# Side-chain substitutions in a minibinder against a Neisseriaceae phage associated protein

The target is a phage associated protein from Neisseriaceae.

Target sequence: MELTVHFNAEQDLDRLFEKDEEAVGYLENVIAMIQADSAIFDGLYKNRYFREYGEPIGPIDLEVKPILSLWGKDIKVLRVRFDSEEAAGYRIIYAPCHEKQPNGTYIRRIDILAVVNKKTDEFDYQAEHPITKRIIKDYEELYSN

Starting binder sequence: RNRFADPDADLFDDEFIDLAMAMSSAQSQRFYRAYLANAEKRFPGRDPTKEEIKEFTQELYNRLFQ

Folding the sequences together gives this model.
Amino acid sequence: MELTVHFNAEQDLDRLFEKDEEAVGYLENVIAMIQADSAIFDGLYKNRYFREYGEPIGPIDLEVKPILSLWGKDIKVLRVRFDSEEAAGYRIIYAPCHEKQPNGTYIRRIDILAVVNKKTDEFDYQAEHPITKRIIKDYEELYSN
Amino acid sequence: RNRFADPDADLFDDEFIDLAMAMSSAQSQRFYRAYLANAEKRFPGRDPTKEEIKEFTQELYNRLFQ
Repeated sequence: MELTVHFNAEQDLDRLFEKDEEAVGYLENVIAMIQADSAIFDGLYKNRYFREYGEPIGPIDLEVKPILSLWGKDIKVLRVRFDSEEAAGYRIIYAPCHEKQPNGTYIRRIDILAVVNKKTDEFDYQAEHPITKRIIKDYEELYSN
Repeated sequence: RNRFADPDADLFDDEFIDLAMAMSSAQSQRFYRAYLANAEKRFPGRDPTKEEIKEFTQELYNRLFQ
């Protein structure tokens, strides 16, 4: 299993850090936990952090939902929302995928494509938003022919 | 602007996601498109309850795949 933070998502973290070091510190800890904890990684990879179960999978409370307007366009990205007060306005946008190895086996991969603040970035998941356009472009570059 | 597409509006639930995840990729696209195309008409100007979401989700599934 492998977690990758896209270059543009790294730039998002740098940009957001300048305005809110505490929140970005929390988000970087979450990213590190996804990399280090297979139960958390598998939960996100399988889209299993569901509120219907009543409790989070693993030591952190992550809420995952698909971005349906993008899924309808075959852009299969999900957003992570946080129950933590310091990160409540933030979203991590990611895509699960698998990577074929030279020996014909597959590894499971999560690509983090964006990190946004709903208020300061005015992010609304709409196709017209510059960050949404960037996510679509980066997704297509990663997963299309 | 389709308010039913906004994951932060809480207008679909984990059961909806579980059902869609059990489908093939092509079936899930059809399911999501049908949901987004029909939800506002089904619930004009108001938010559905969790029970109404469950009923609507099942009705859509049956219509598309039965």

All structures and effects on binding described here are computed, and none has been tested by experiment.

## The binder's N-terminal loop and first two helices

The starting design serves as the reference until a mutant surpasses it. The first mutant combines D6Y, at a loop aspartate that grazes target Lys118 and Tyr125, with Q29H, at a helix 2 glutamine resting against target Asp74. The pair is predicted to impair binding. No reliable placement emerges, and either bulky ring could be responsible.

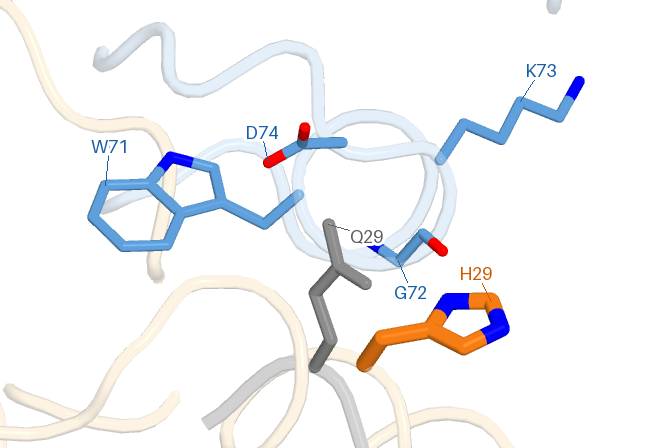
Q29H overlaid on the reference pose near target Trp71, Gly72 and Asp74, with the old side chain gray, the new one orange and target residues blue. The close-ups each come from a single predicted structure, whose polar contacts are dashed; the discussion ignores those that don't recur across predictions.

F12D and Y32R replace two binder aromatics: Phe12 lies against target Leu68, and Tyr32 against Leu68 and Trp71. This mutant comes out behind in the prediction and has no dependable pose. Burying charges against a hydrophobic patch is probably costly, although the two effects cannot be separated.

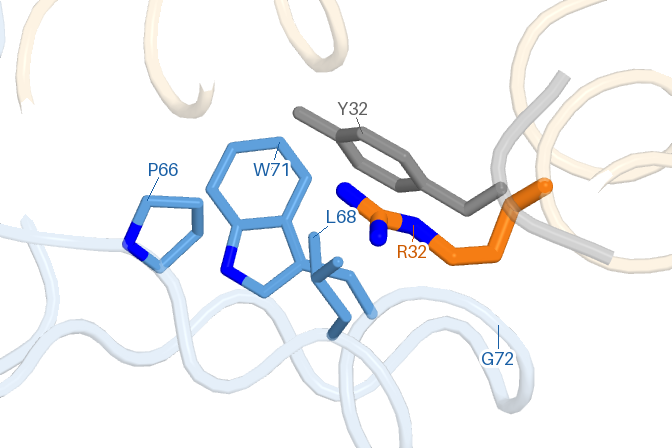
Y32R overlaid on the reference pose, with target Pro66, Leu68 and Trp71.

I17L alters a helix 1 residue nestled against target Phe50, Lys65 and Pro66, while K54R alters a helix 3 residue with no lasting contact. Predicted binding is impaired, and the docking becomes uncertain. Leucine is as hydrophobic as isoleucine but branches differently, so shape may matter here, if K54R is not the cause.

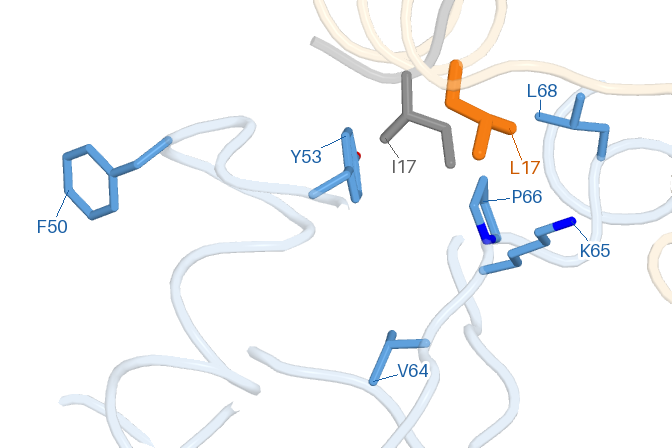
I17L beside target Phe50, Lys65 and Pro66.

A5G removes a loop methyl group that only brushes target Leu68 and Ser69. The prediction puts this mutant behind, without a trustworthy pose. Glycine may make the loop more flexible and so harder to order against the target.

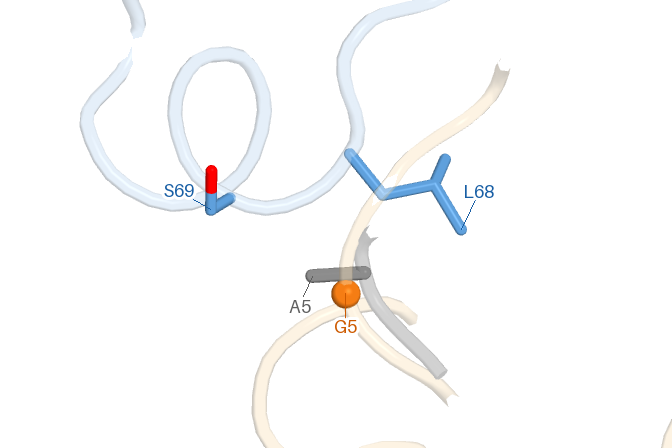
A5G overlaid on the reference pose, with target Leu68 and Ser69.

D10W replaces an aspartate that forms salt bridges with target Lys65 and Arg81, despite nearby Glu63. It comes with L36R, at a leucine skimming target Ser69. Together they are predicted to impair binding, and no clear complex results. Tryptophan cannot keep those salt bridges, a plausible cost, though the new arginine may contribute.

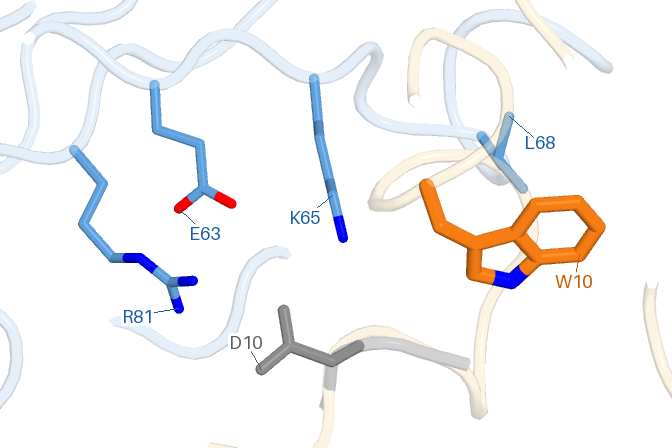
D10W overlaid on the reference pose, with target Glu63, Lys65 and Arg81.

D13S changes a loop residue without a persistent contact, and R33N shortens a helix 2 side chain that just reaches target Gly72. The mutant falls behind in the prediction and cannot be placed with confidence. The sparse original contacts do not explain why.

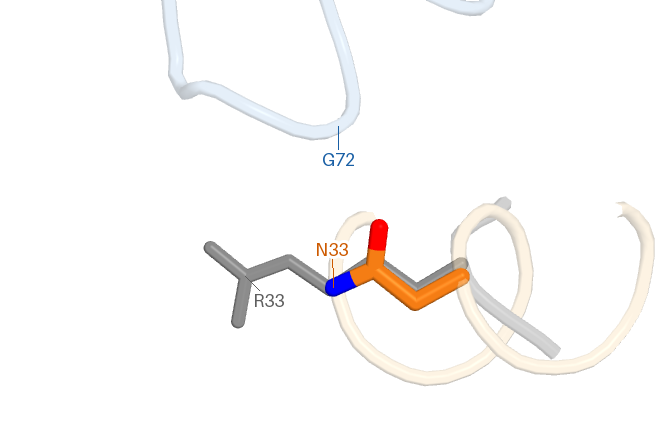
R33N overlaid on the reference pose, with target Gly72.

D6Y is next tested alone, replacing the aspartate at the edge of target Lys118 and Tyr125. It is predicted to impair binding, again with no settled pose. Tyrosine is therefore unfavorable even without Q29H, perhaps through its bulk or the loss of negative charge near the lysine.

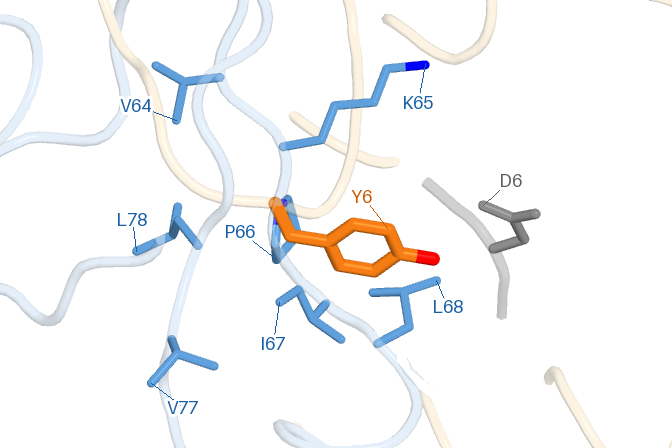
D6Y overlaid on the reference pose, with target Lys65, Pro66, Ile67 and Leu68.

D14N neutralizes a helix 1 aspartate that leans on target Arg51 but lies close to the like-charged Glu52. Its partner is R33N, again at the arginine bordering target Gly72. This mutant comes out ahead in the prediction and becomes the reference. Binder Asn14 lightly touches target Glu52 and Tyr53, while Asn33 sits against Gly72 and hydrogen-bonds to its backbone. Binder Gln29 also bonds to that backbone, and Asp8 gains a backbone hydrogen bond with target Arg81. Relief of repulsion and a better polar fit are both plausible, but neither substitution is isolated.

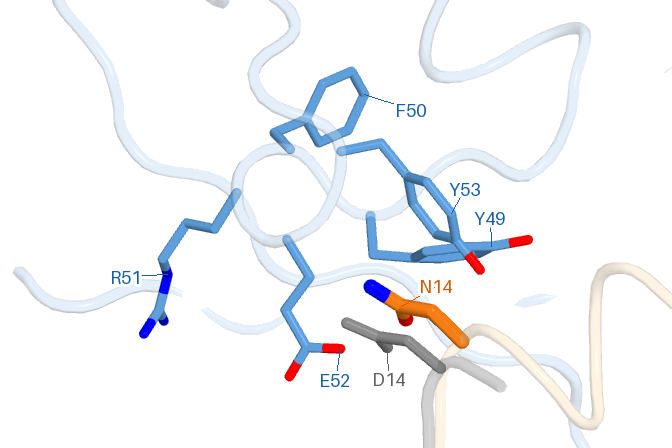
D14N with target Arg51, Glu52 and Tyr53.

## The loop and the outskirts of the interface

N2D, near the binder's N-terminus, and A20L, in helix 1, both affect residues with no stable target contact. They are predicted to impair binding severely, and the pose is unresolved. No direct interaction accounts for a loss this large.

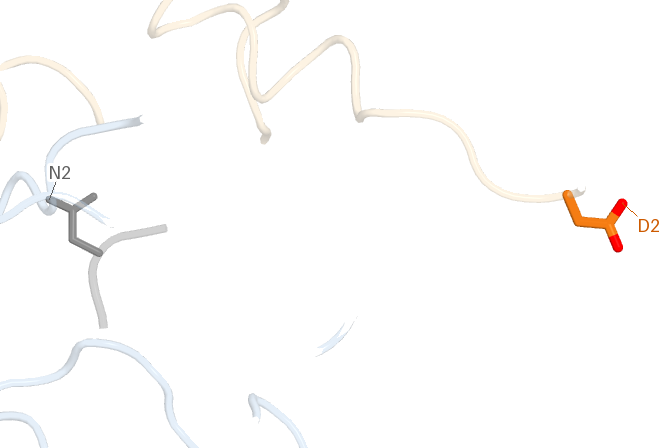
N2D overlaid on the reference pose, with no target residue near enough to draw.

N2D is then paired with D13S, again at positions that make no regular contact with the target. The mutant comes out behind in the prediction, with no credible placement. Moving a negative charge along the loop might disturb its conformation, but the contacts offer no explanation.

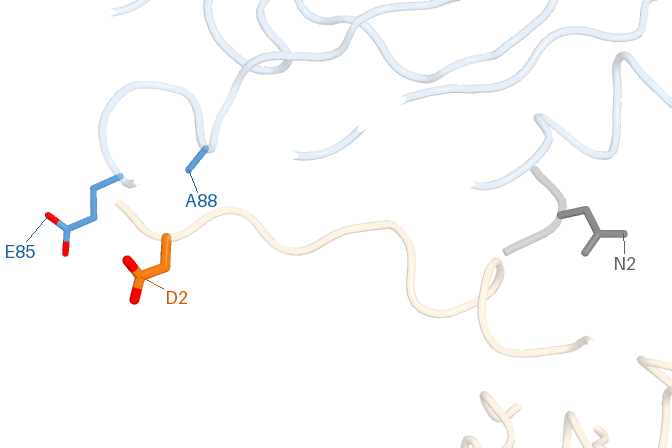
N2D overlaid on the reference pose, with target Glu85 and Ala88.

D8W replaces the aspartate that forms salt bridges with target Arg79, Arg81, Arg91 and Lys118 and hydrogen-bonds to Tyr125. In the prediction it lands far behind, lacking a defined pose. A small carboxylate suits this concentration of positive charge, which a large neutral indole presumably can neither fit nor balance.

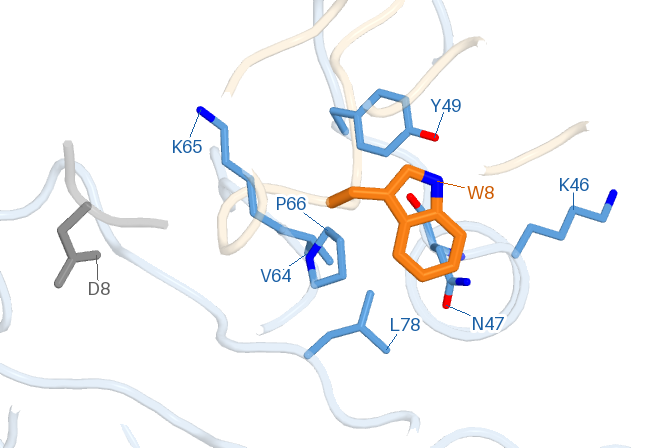
D8W overlaid on the reference pose, with target Lys65, Pro66 and Leu78.

N2D, at the uncontacted asparagine, now accompanies S28I, at a helix 2 serine barely reaching target Lys76. Predicted binding is essentially unchanged, so the reference stays. The binder shifts, and Ile28 settles against target Trp71 and Gly72 while Asp2 remains free. Binder Asp6 and Asp10 gain salt bridges to target Lys118 and Arg79, respectively, but Pro7 loses its packing on Arg79 and Phe12 its backbone hydrogen bond with Lys65. These and other exchanges appear to cancel.

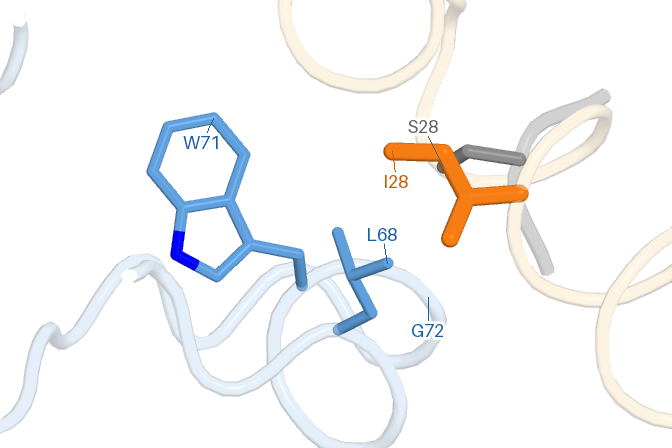
S28I with target Leu68, Trp71 and Gly72, the old binder being overlaid on the new pose.

P7F replaces a proline that fits against target Lys65, Arg79 and Tyr125 and makes a backbone hydrogen bond with Arg79. Y32L simultaneously removes the ring lying on target Leu68 and Trp71. The combination is predicted to impair binding greatly, and yields no reliable complex. A less rigid loop, reduced aromatic packing or both could be at fault.

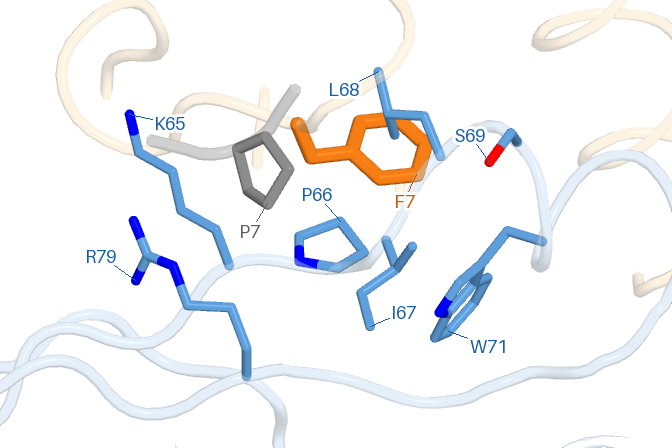
P7F overlaid on the reference pose, with target Lys65, Pro66 and Arg79.

N2D alone changes only the asparagine that has no consistent target partner. It comes out far behind in the prediction, with the docking undetermined. This substitution thus suffices for a large loss in the present reference, for reasons the contacts do not reveal.

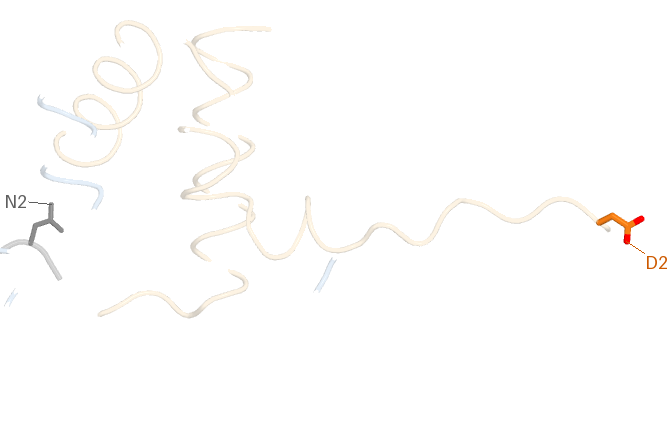
N2D alone overlaid on the reference pose, with no target residue within drawing range.

P7V puts a similarly sized side chain in place of the proline held by target Lys65, Arg79 and Tyr125. Binding is predicted to be strongly impaired, and no firm pose is found. Taken with P7F, this suggests that hydrophobicity is not enough, and that proline's ring shapes the loop beside binder Asp8.

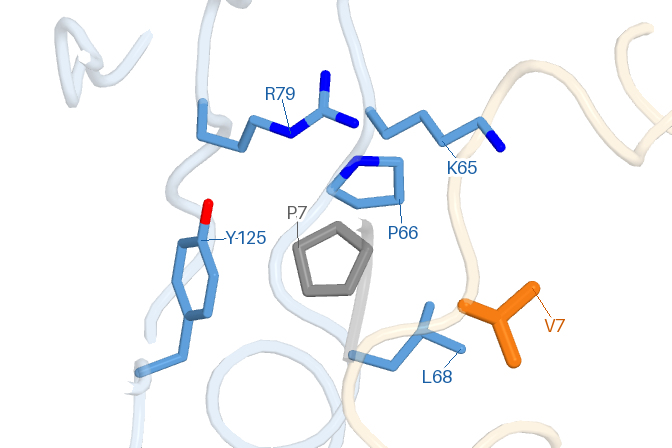
P7V overlaid on the reference pose, with target Lys65, Arg79 and Tyr125.

## The binder's helices and N-terminus

A22S adds a hydroxyl at a helix 1 position that does not engage the target. The prediction is level with the reference, which is retained. Serine likewise finds no partner, consistent with a tolerant site, although binder Phe12 loses its backbone hydrogen bond with target Lys65.

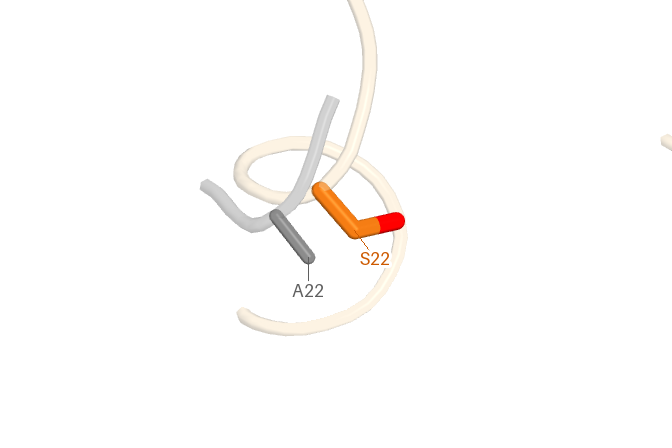
A22S, with no target residue near enough to draw.

Y35L replaces a helix 2 tyrosine resting on target Leu68, and I53V trims a helix 3 residue outside the interface. This mutant is predicted to improve binding and becomes the reference. Neither new side chain keeps a target contact. Elsewhere, binder Asp6, Asp8 and Met21 gain packing on target Tyr125, Lys118 and Pro66, respectively, while Pro7, Asp8 and Phe12 lose backbone hydrogen bonds. The benefit is probably indirect, perhaps through repacking of the helices, and cannot be assigned to either substitution.

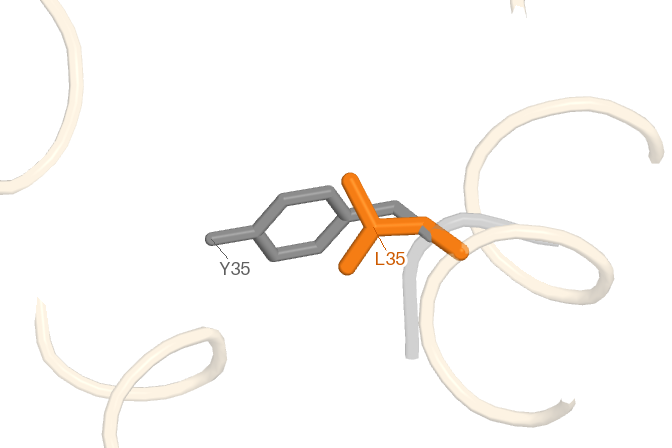
Y35L with the old binder overlaid on the new pose and no target residue within drawing range.

N2D is applied to this new reference, in which Asn2 makes a backbone hydrogen bond with target Gln126. The mutant comes out far ahead in the prediction and is carried forward. Asp2 keeps that bond, binder Ala5 gains packing on target Tyr125, and Gln29 loses its packing on Gly72. These small changes hardly explain the size of the gain. Since N2D alone was strongly unfavorable before Y35L and I53V, its charge may help only once the N-terminus already lies against the target.

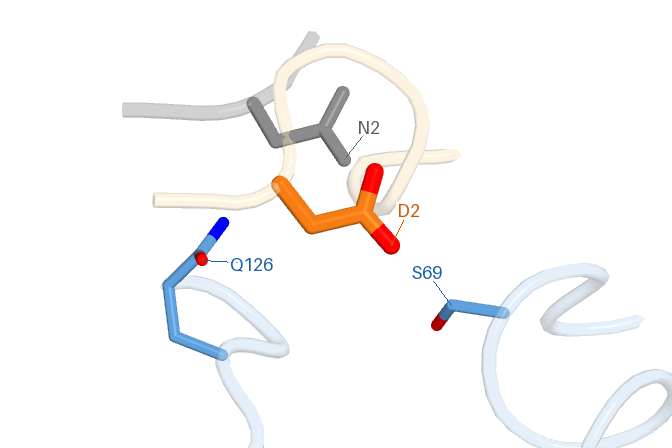
N2D with target Ser69 and Gln126.

S28I replaces the serine now grazing target Trp71 and Gly72, and K54A shortens the helix 3 lysine that has no steady partner. The pair is predicted to impair binding, and the reference stands. Ile28 again packs against target Trp71 and Gly72, and binder Gln29 regains Gly72, but Ala5 loses target Tyr125 and Tyr32 loses Gly72. As in the earlier S28I mutant, added bulk seems to trade one contact for another, although K54A may also weaken its helix.

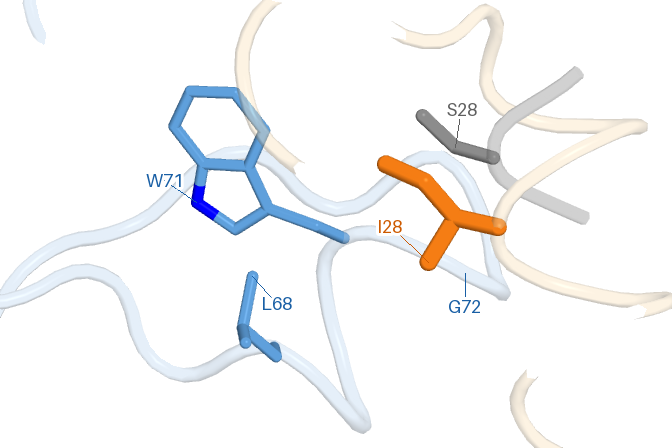
S28I with target Leu68, Trp71 and Gly72.

## The interface as a whole

The best design carries N2D, D14N, R33N, Y35L and I53V. It comes out far ahead of the starting design in the prediction, with a confidently modelled interface.

Final binder sequence: RDRFADPDADLFDNEFIDLAMAMSSAQSQRFYNALLANAEKRFPGRDPTKEEVKEFTQELYNRLFQ

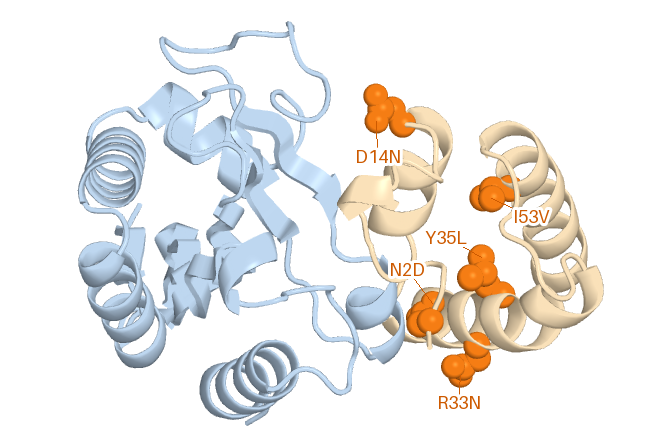
The final complex, with the target pale blue, the binder pale orange and side chains that differ from the start as orange spheres.

The predictions favor an acidic, conformationally restrained loop against the target's basic residues. Binder Asp8 pairs with target Arg79, Arg81, Arg91 and Lys118, flanked by Asp6 at Lys118 and Asp10 at Lys65 and Arg81. Binder Ala5 and Pro7 provide compact packing on target Tyr125. Aspartate at position 2, by target Gln126, is favored only after Y35L and I53V.

Beside this charged region, the modelled interface is hydrophobic. Binder Phe12, Phe16 and Tyr32 cover target Leu68, while Ile17 and Met21 meet Pro66, with Met21 also reaching Trp71. The rim is polar: neutral binder Asn14 hydrogen-bonds to target Glu52, Asp18 pairs with Arg51, and Ser25 bonds to Asp74 and Lys76.

The predictions argue against glycine at binder position 5, replacing Pro7, and large aromatics at positions 6 and 8. Less directly, because the evidence comes from paired substitutions, they disfavor tryptophan at position 10, charges facing target Leu68 and an acid next to target Glu52.